Q: The target is a pentatricopeptide repeat-containing protein from Papaver somniferum.

Target sequence: MHVGSSLIEMYAKCGNLTDAEYVFHAMPTRDMISWNSIIKAYSQNGYPKKAIMHFRKMTEEEGIKPTSTTFVAVLSACSHSGLVDEGLTFLRQ

Starting minibinder: SEKEEAREIAEEIVDMMAEAFEKAKIDQEDVEKILKESMDELIDVIKKEYGERWLLVLLFVIERFIEVAEEMGDESLVEFLKRRYEKAKALQ

Structure prediction before any mutation:
């Protein structure tokens, strides 16, 4: 039962990442759906490094295979990083 | 220039994704399936993120994916991406 994943997504859409994180960590088990939800939450709220870090944790530490939903969430994080990445311009200077 | 910026953005996107998926040790066949299934959503994300520049960025993103697929030796994915590239280019 993944009422928690729906709550994560709801809090993320409202910009309340703190509560999304709380729900994610309070869940007794975290499966592919919950991992996708928190990765998407970070992507939507402008935290691409955290999104990618959770993707690595999902796959490397938890052994959960990514899906198309995971791919889109990671793409969204990478794309958002490109939009706000004055750091990319910085680093090349 | 706008074109150079779009190319750099596309390279960053694709290189970050490639690195993330490489570290996750995802089988080449799974990568191919995931990318093919995600292509329409990928385009929608780029449209939302890059506005007027979306088509320029998309063309460079697909080009970079083609380069990565060629390095992997995945001829089926290269052919798929080239078809999507030509479809996108026709919108210019």
């Amino acid at each position: 039962m993944h009422v928690g994943s729906s709550l994560i997504e709801m809090y993320a859409k409202c910009g309340n990442l703190t509560d999304a994180e709380y729900v994610f960590h309070a869940m007794p088990t975290r499966d592919m759906i919950s991992w996708n939800s928190i990765i998407k939450a970070y992507s939507q709220n402008g935290y691409p490094k955290k999104a990618i870090m959770h993707f690595r944790k999902m796959t490397e530490e938890e052994g959960i295979k990514p899906t198309s939903t995971t791919f889109v969430a990671v793409l969204s994080a990478c794309s958002h990083s490109g939009l706000v990445d004055e750091g990319l311009t910085f680093l090349r200077q | 220039s706008e074109k150079e910026e779009a190319r750099e953005i596309a390279e960053e996107i694709v290189d970050m994704m490639a690195e993330a998926f490489e570290k996750a040790k995802i089988d080449q066949e799974d990568v191919e399936k995931i990318l093919k299934e995600s292509m329409d959503e990928l385009i929608d994300v780029i449209k939302k993120e890059y506005g007027e520049r979306w088509l320029l960025v998309l063309l460079f993103v697909i080009e970079r994916f083609i380069e990565v697929a060629e390095e992997m030796g995945d001829e089926s994915l290269v052919e798929f991406l080239k078809r999507r590239y030509e479809k996108a280019k026709a919108l210019q």

A: Every structure and binding outcome discussed here is a computed prediction rather than a measurement.

Q: What does I9L do in the binder's first helix?

A: It scores about level with the starting design, which remains the working design. Binder Ile9 only grazes target Gly82, and leucine finds no lasting partner. The pose shifts, bringing binder Ile13 against target Leu75 and taking binder Phe21 off target Phe55, with no clear net effect.

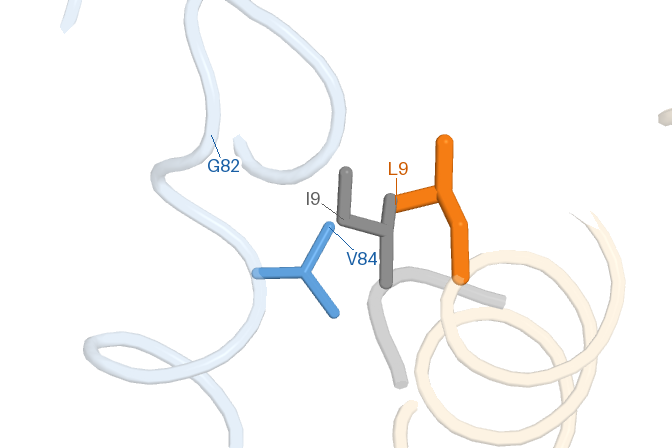
I9L near target Gly82 and Val84, with the old side chain in gray, the new one in orange and target residues in blue. Here and below, any dashes link polar atoms that lie close in one sampled model; the text goes by what most predictions agree on, which may be fewer bonds.

Q: What about M16T/F21M, further along that helix?

A: Computed binding is essentially unchanged, and neither mutation is kept. Threonine takes over from binder Met16 against target Cys78, while methionine at position 21 reaches target Phe55 and Phe71 as phenylalanine does. A long, flexible hydrophobic side chain can apparently stand in for the ring, at least in this pairing.

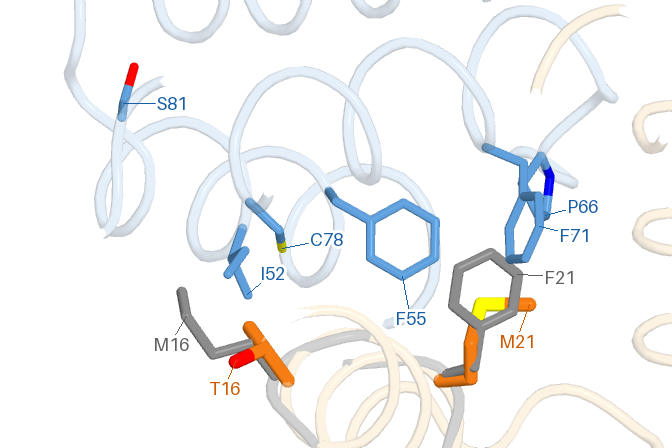
M16T/F21M with target residues including Phe55, Phe71 and Cys78.

Q: How does E19D/L42P fare?

A: It comes out behind in the prediction, with no reliable placement on the target. In the working design, binder Glu19 brushes target Arg56 and binder Leu42 rests on target Leu75. Proline lacks the backbone hydrogen-bond donor that a helix uses, so it may disrupt the second helix, though its effect cannot be separated from that of E19D.

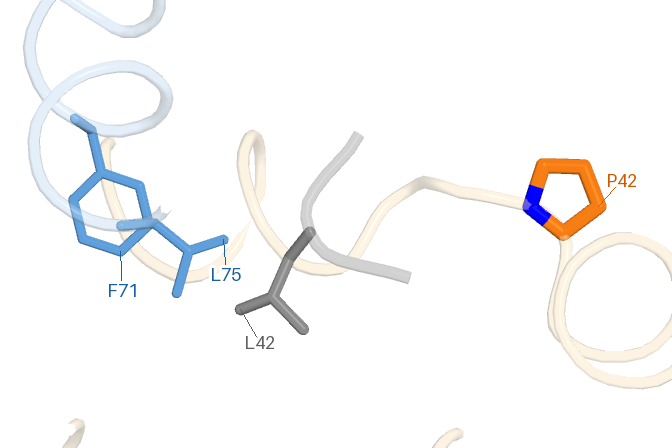
L42P laid onto the earlier pose, beside target Phe71 and Leu75.

Q: And I26W/R53W, both in binder loops?

A: This candidate scores below the working design, and its position on the target is uncertain. Binder Ile26 ordinarily sits against target Pro66, whereas binder Arg53 has no regular partner. Tryptophan may be too bulky at position 26, but either mutation could be responsible.

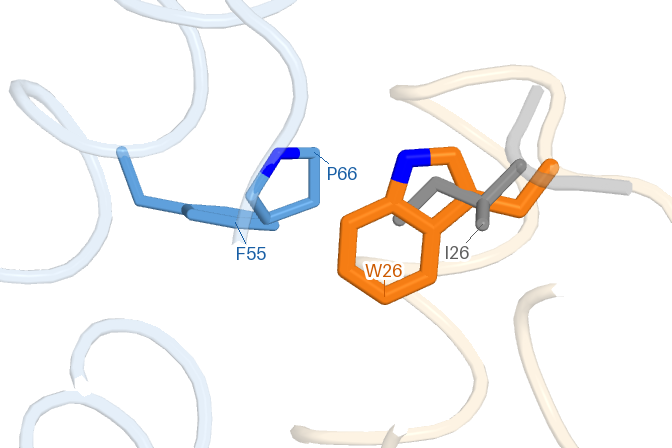
I26W overlaid on the earlier pose, with target Phe55 and Pro66.

Q: What happens with F65I, in the third helix?

A: The modelled interface is about as good as before, so the working design stays. Binder Phe65 lightly touches target Phe71, and the smaller isoleucine loses that touch. As the binder shifts, its Glu19 meets target Leu88 and Arg92 while its Leu35 leaves target Phe71. Such gains and losses may roughly cancel.

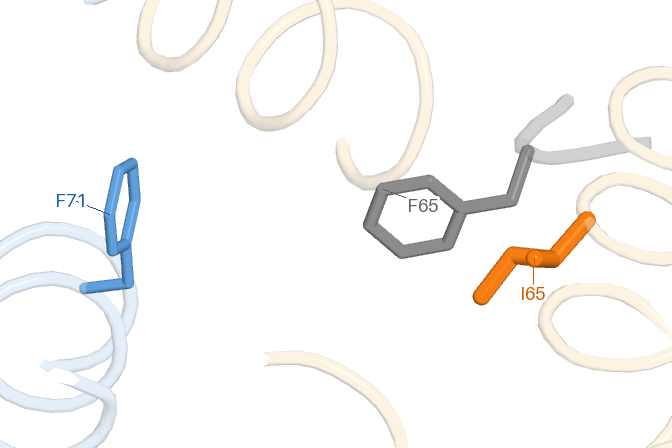
F65I beside target Phe71.

Q: What is the result for E41V, in the second helix?

A: Computed binding goes down. Binder Glu41 lies against target Val72, and with valine the binder has no dependable pose to examine. Valine is shorter, uncharged and less inclined to form a helix, any of which might matter. A hydrophobic neighbor on the target does not guarantee that a hydrophobic replacement helps.

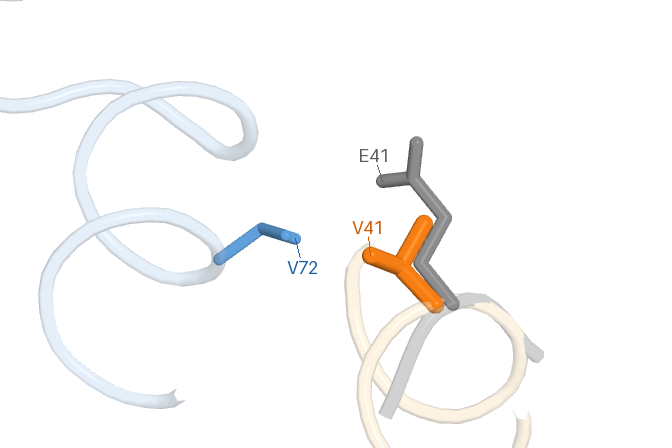
E41V placed on the earlier pose, next to target Val72.

Q: How does L42V compare?

A: It comes out far ahead in the prediction and becomes the working design. Binder Leu42 contacts target Leu75, and valine keeps that contact while adding target Phe71. Binder Phe21 also gains target Val74. The shorter side chain plausibly lets the helices settle more snugly on this hydrophobic patch, while preserving the backbone hydrogen bonding that proline would interrupt.

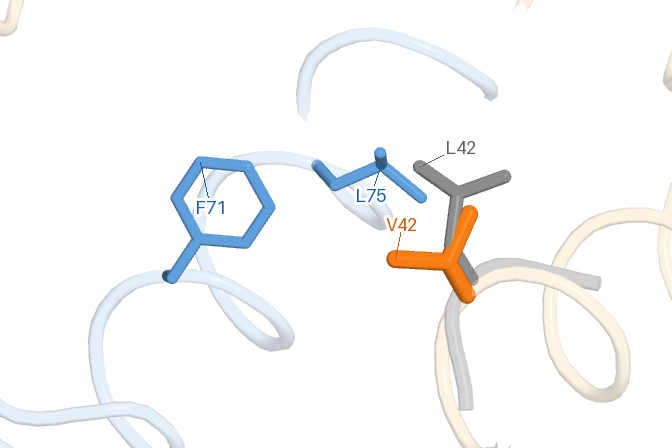
L42V with target Phe71 and Leu75.

Q: With Val42 in place, what does E12L do?

A: The modelled interface improves, and the mutation is carried forward. Glu12, in the binder's first helix, merely skims target Gly82, whereas leucine nestles against target Gly87, Leu88 and Leu91. A nonpolar side chain probably suits this surface because covering it buries no charge. Nearby, binder Glu8 forms a salt bridge with target Arg92 and binder Ile9 meets target Val84, although binder Val42 loses target Phe71.

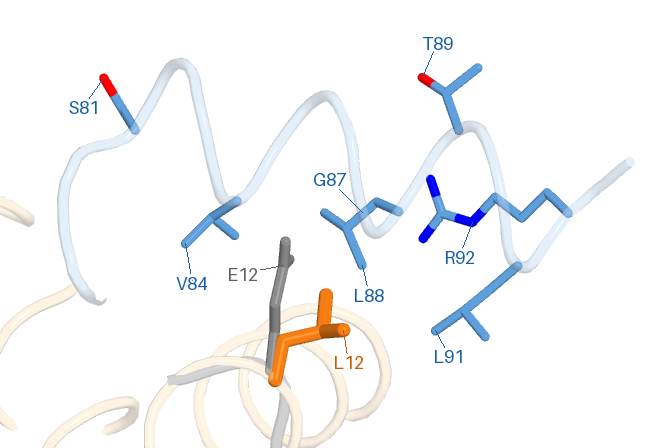
E12L among target residues including Gly87, Leu88, Leu91 and Arg92.

Q: What about A20G, in the same helix?

A: It is far inferior by the score. The methyl group of binder Ala20 presses on target Phe55, while glycine makes only glancing contact with target Phe55 and Thr59. The pose moves, and binder Met16 leaves target Cys78 and Leu83 for Phe55. Removing the side chain likely leaves a gap and loosens the helix.

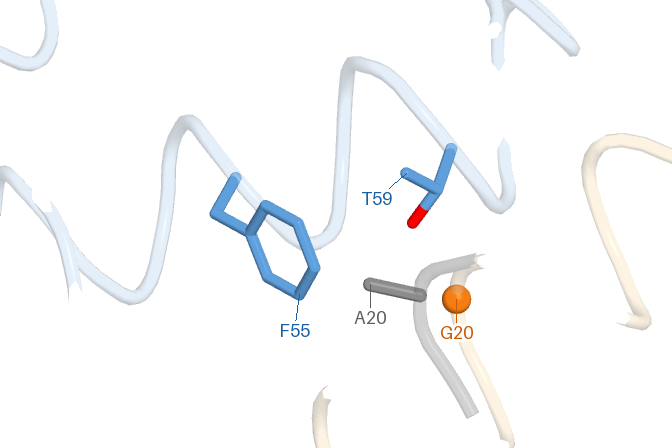
A20G near target Phe55 and Thr59, with the old binder laid onto the new pose.

Q: Where does S38P land?

A: It scores far below the working design, and no trustworthy pose emerges. Binder Ser38 faces target Phe71 from the middle of the second helix. Proline there could kink the helix and displace the neighboring side chains that share this part of the interface.

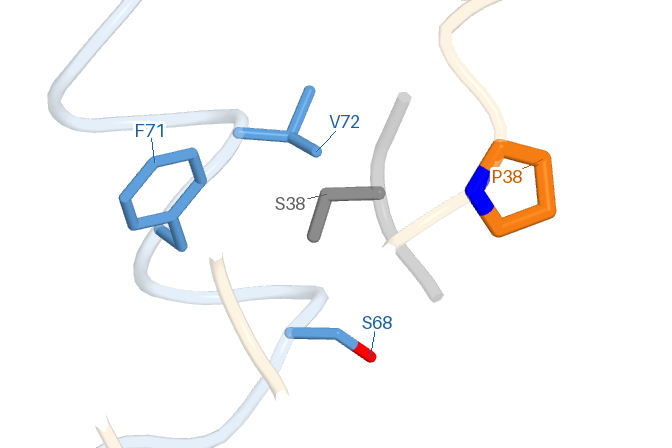
S38P superimposed on the earlier pose, with target Ser68, Phe71 and Val72.

Q: What does F21V do in the first helix?

A: The modelled interface deteriorates. Binder Phe21 spans target Phe55, Pro66, Phe71 and Val74, but valine scarcely reaches even Phe55. The salt bridge from binder Glu19 to target Arg56 also disappears. Since methionine is tolerated here in the earlier pair, hydrophobic reach may matter more than aromatic character.

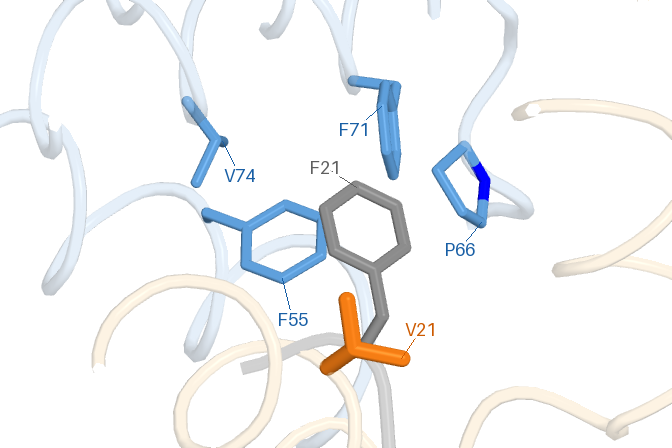
F21V with target Phe55, Pro66, Phe71 and Val74.

Q: And the candidate carrying I13V?

A: Computed binding goes down sharply. Binder Ile13 lies on target Cys78 and Ser79, while valine, one carbon smaller, lies on target Leu75 and Cys78. The binder repositions, parting its Met16 from target Cys78 and its Met17 from target Leu75, and a new salt bridge between binder Lys23 and target Glu60 does not compensate. Isoleucine's extra carbon may help keep the first helix aligned.

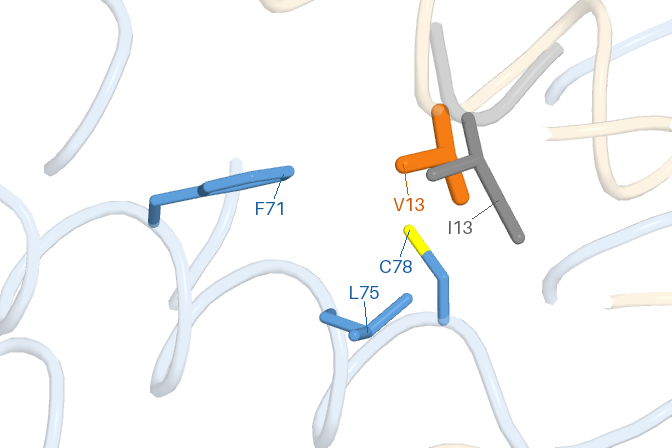
I13V near target Phe71, Leu75 and Cys78, with the old binder overlaid on the new pose.

Q: How does I9M/A20V turn out?

A: This pair comes out far behind in the prediction. Methionine gives up binder Ile9's contact with target Val84, while valine at position 20 keeps target Phe55 and adds Leu91. Binder Glu8 loses its salt bridge, and binder Leu12 slips off target Gly87 and Leu88. Disturbed packing along the early part of the first helix may be the cost, but neither mutation can be blamed alone.

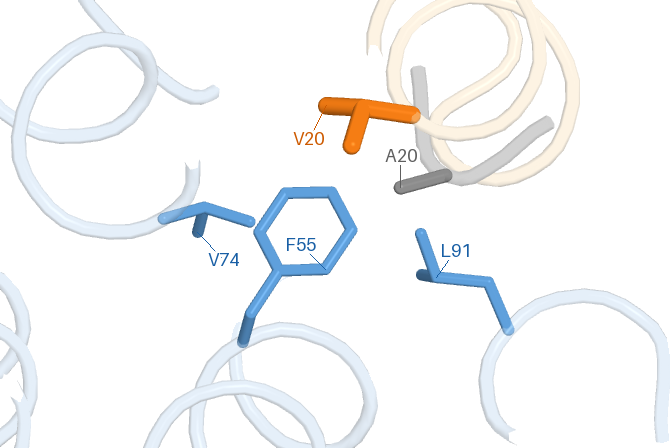
A20V with target Phe55, Val74 and Leu91.

Q: What about E5D, near the start of that helix?

A: The modelled interface deteriorates greatly. Binder Glu5 makes only faint contact with target Leu88 and Arg92, and the shorter aspartate makes none that persists. Further along, binder Leu12 loses target Gly87 and binder Ile13 trades target Ser79 for Leu75. The charge is unchanged, and the local contacts do not explain so large a drop.

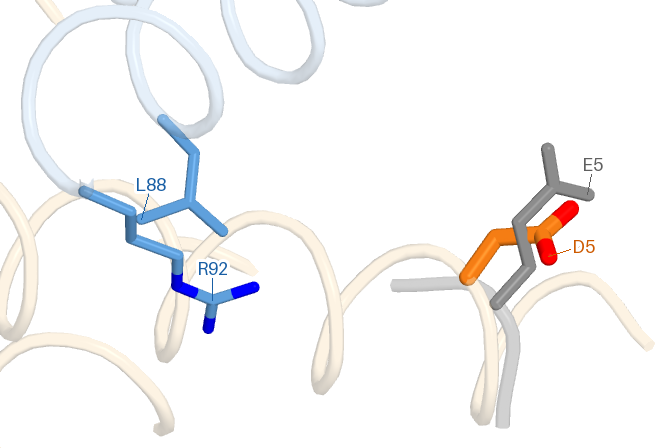
E5D beside target Leu88 and Arg92.

Q: What is predicted for I34T/S38G, in the second helix?

A: It is much inferior by the score, and the binder cannot be placed with confidence. In the working design, binder Ile34 covers target Thr67, Ser68 and Phe71, and binder Ser38 also meets Phe71. Threonine offers less hydrophobic surface and glycine tends to destabilize helices, so both may contribute.

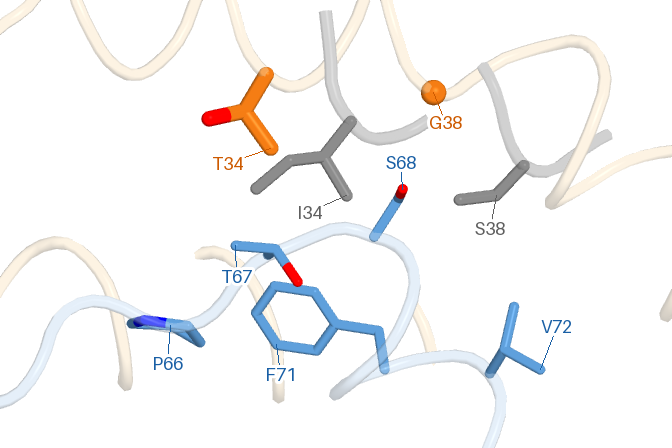
I34T/S38G laid onto the earlier pose, with target residues including Thr67, Ser68 and Phe71.

Q: How does E5M do?

A: It scores far below the working design. Methionine packs against target Gly87, Phe90 and Leu91, a fuller contact than binder Glu5 makes. However, binder Glu8 loses its salt bridge to target Arg92, binder Ile9 leaves target Val84, and binder Leu12 leaves target Gly87. Together with E5D, this suggests that glutamate helps preserve its neighbors' arrangement, though how is unclear.

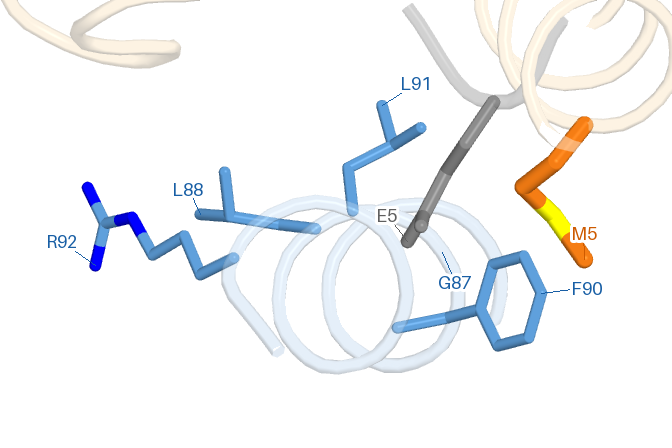
E5M among target Gly87, Leu88, Phe90, Leu91 and Arg92.

Q: What happens with A20L/Y50F?

A: Computed binding goes up, and both mutations join the working design. Where binder Ala20 contacts just target Phe55, leucine also reaches target Ile52 and Arg56. In the second helix, binder Tyr50 hydrogen-bonds to the backbone of target Ser79, and phenylalanine, lacking the hydroxyl, packs against that residue instead. Binder Glu5 and Ile9 settle onto target Leu88 and binder Val42 regains target Phe71, although binder Glu19 loses its salt bridge. Fuller hydrophobic packing is a plausible cause, but the credit belongs to the pair.

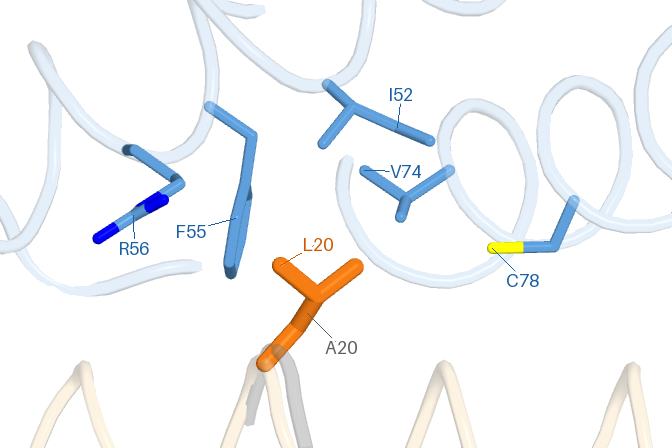
A20L with target residues including Ile52, Phe55 and Arg56.

Q: On that background, what does E8K/M17Y do?

A: The candidate comes out behind in the prediction. Lysine cannot keep binder Glu8's salt bridge to the positively charged target Arg92. Binder Met17 fits among target Phe71, Val74, Leu75 and Cys78, whereas tyrosine retains only Phe71 and Leu75 in a shifted pose. The charge reversal, the rigid ring or both could account for the loss.

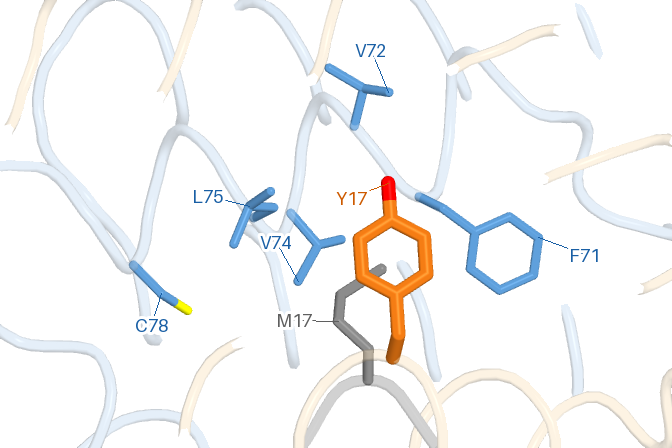
M17Y with target residues including Phe71, Val74, Leu75 and Cys78.

Q: And I9F?

A: Computed binding goes down steeply. Binder Ile9 now rests on target Val84 and Leu88, and phenylalanine holds neither. The salt bridge from binder Glu8 breaks, and binder Glu5 comes off target Leu88. The ring probably fits poorly where the compact isoleucine sits. The neutral result for I9L comes from a design in which this position is hardly engaged.

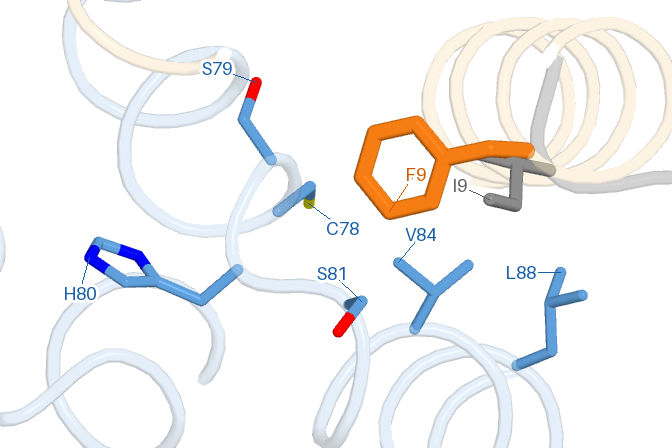
I9F near target residues including Val84 and Leu88.

Q: Which design is best overall?

A: The one carrying E12L/A20L/L42V/Y50F, which scores far above the starting design and has a confidently predicted interface.

Final sequence: SEKEEAREIAELIVDMMAELFEKAKIDQEDVEKILKESMDEVIDVIKKEFGERWLLVLLFVIERFIEVAEEMGDESLVEFLKRRYEKAKALQ

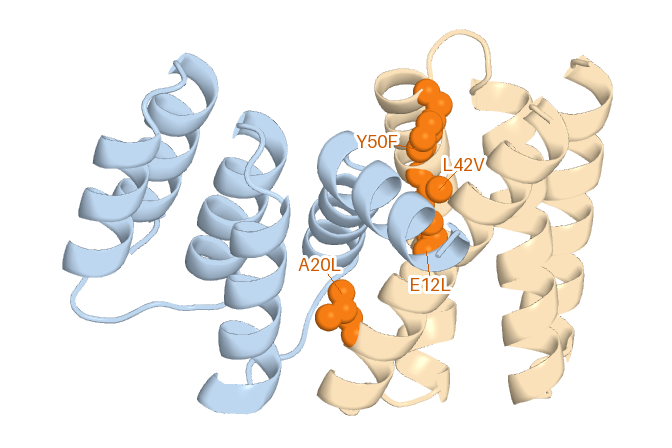
The final complex, with the target in pale blue, the binder in pale orange and the side chains that differ from the start as orange spheres.

Q: What does this target want from a binder?

A: The predictions favor two intact helices laying hydrophobic side chains over target Phe55, Phe71, Leu75 and Cys78. On the binder's first helix, that means isoleucine at 13, a flexible methionine at 17 and a far-reaching hydrophobic residue at 21. On the second, they favor compact valine at 42, with Ile34 and Ser38 retained against target Phe71. Leucine at 20 and phenylalanine at 50 are favored as a pair.

Around target Val84, Leu88 and Leu91, the predictions favor binder Ile9 and Leu12, with Glu5 left in place. Acidic binder residues flank the modelled interface, Glu8 pairing with target Arg92 and Asp30 with target Lys65.

The predictions disfavor proline or glycine in the contacting helices, trimming binder positions 13, 20 or 21, valine at 41 and phenylalanine at 9. They also caution against gaining contacts at one position, as methionine does at 5, while its neighbors lose their established partners.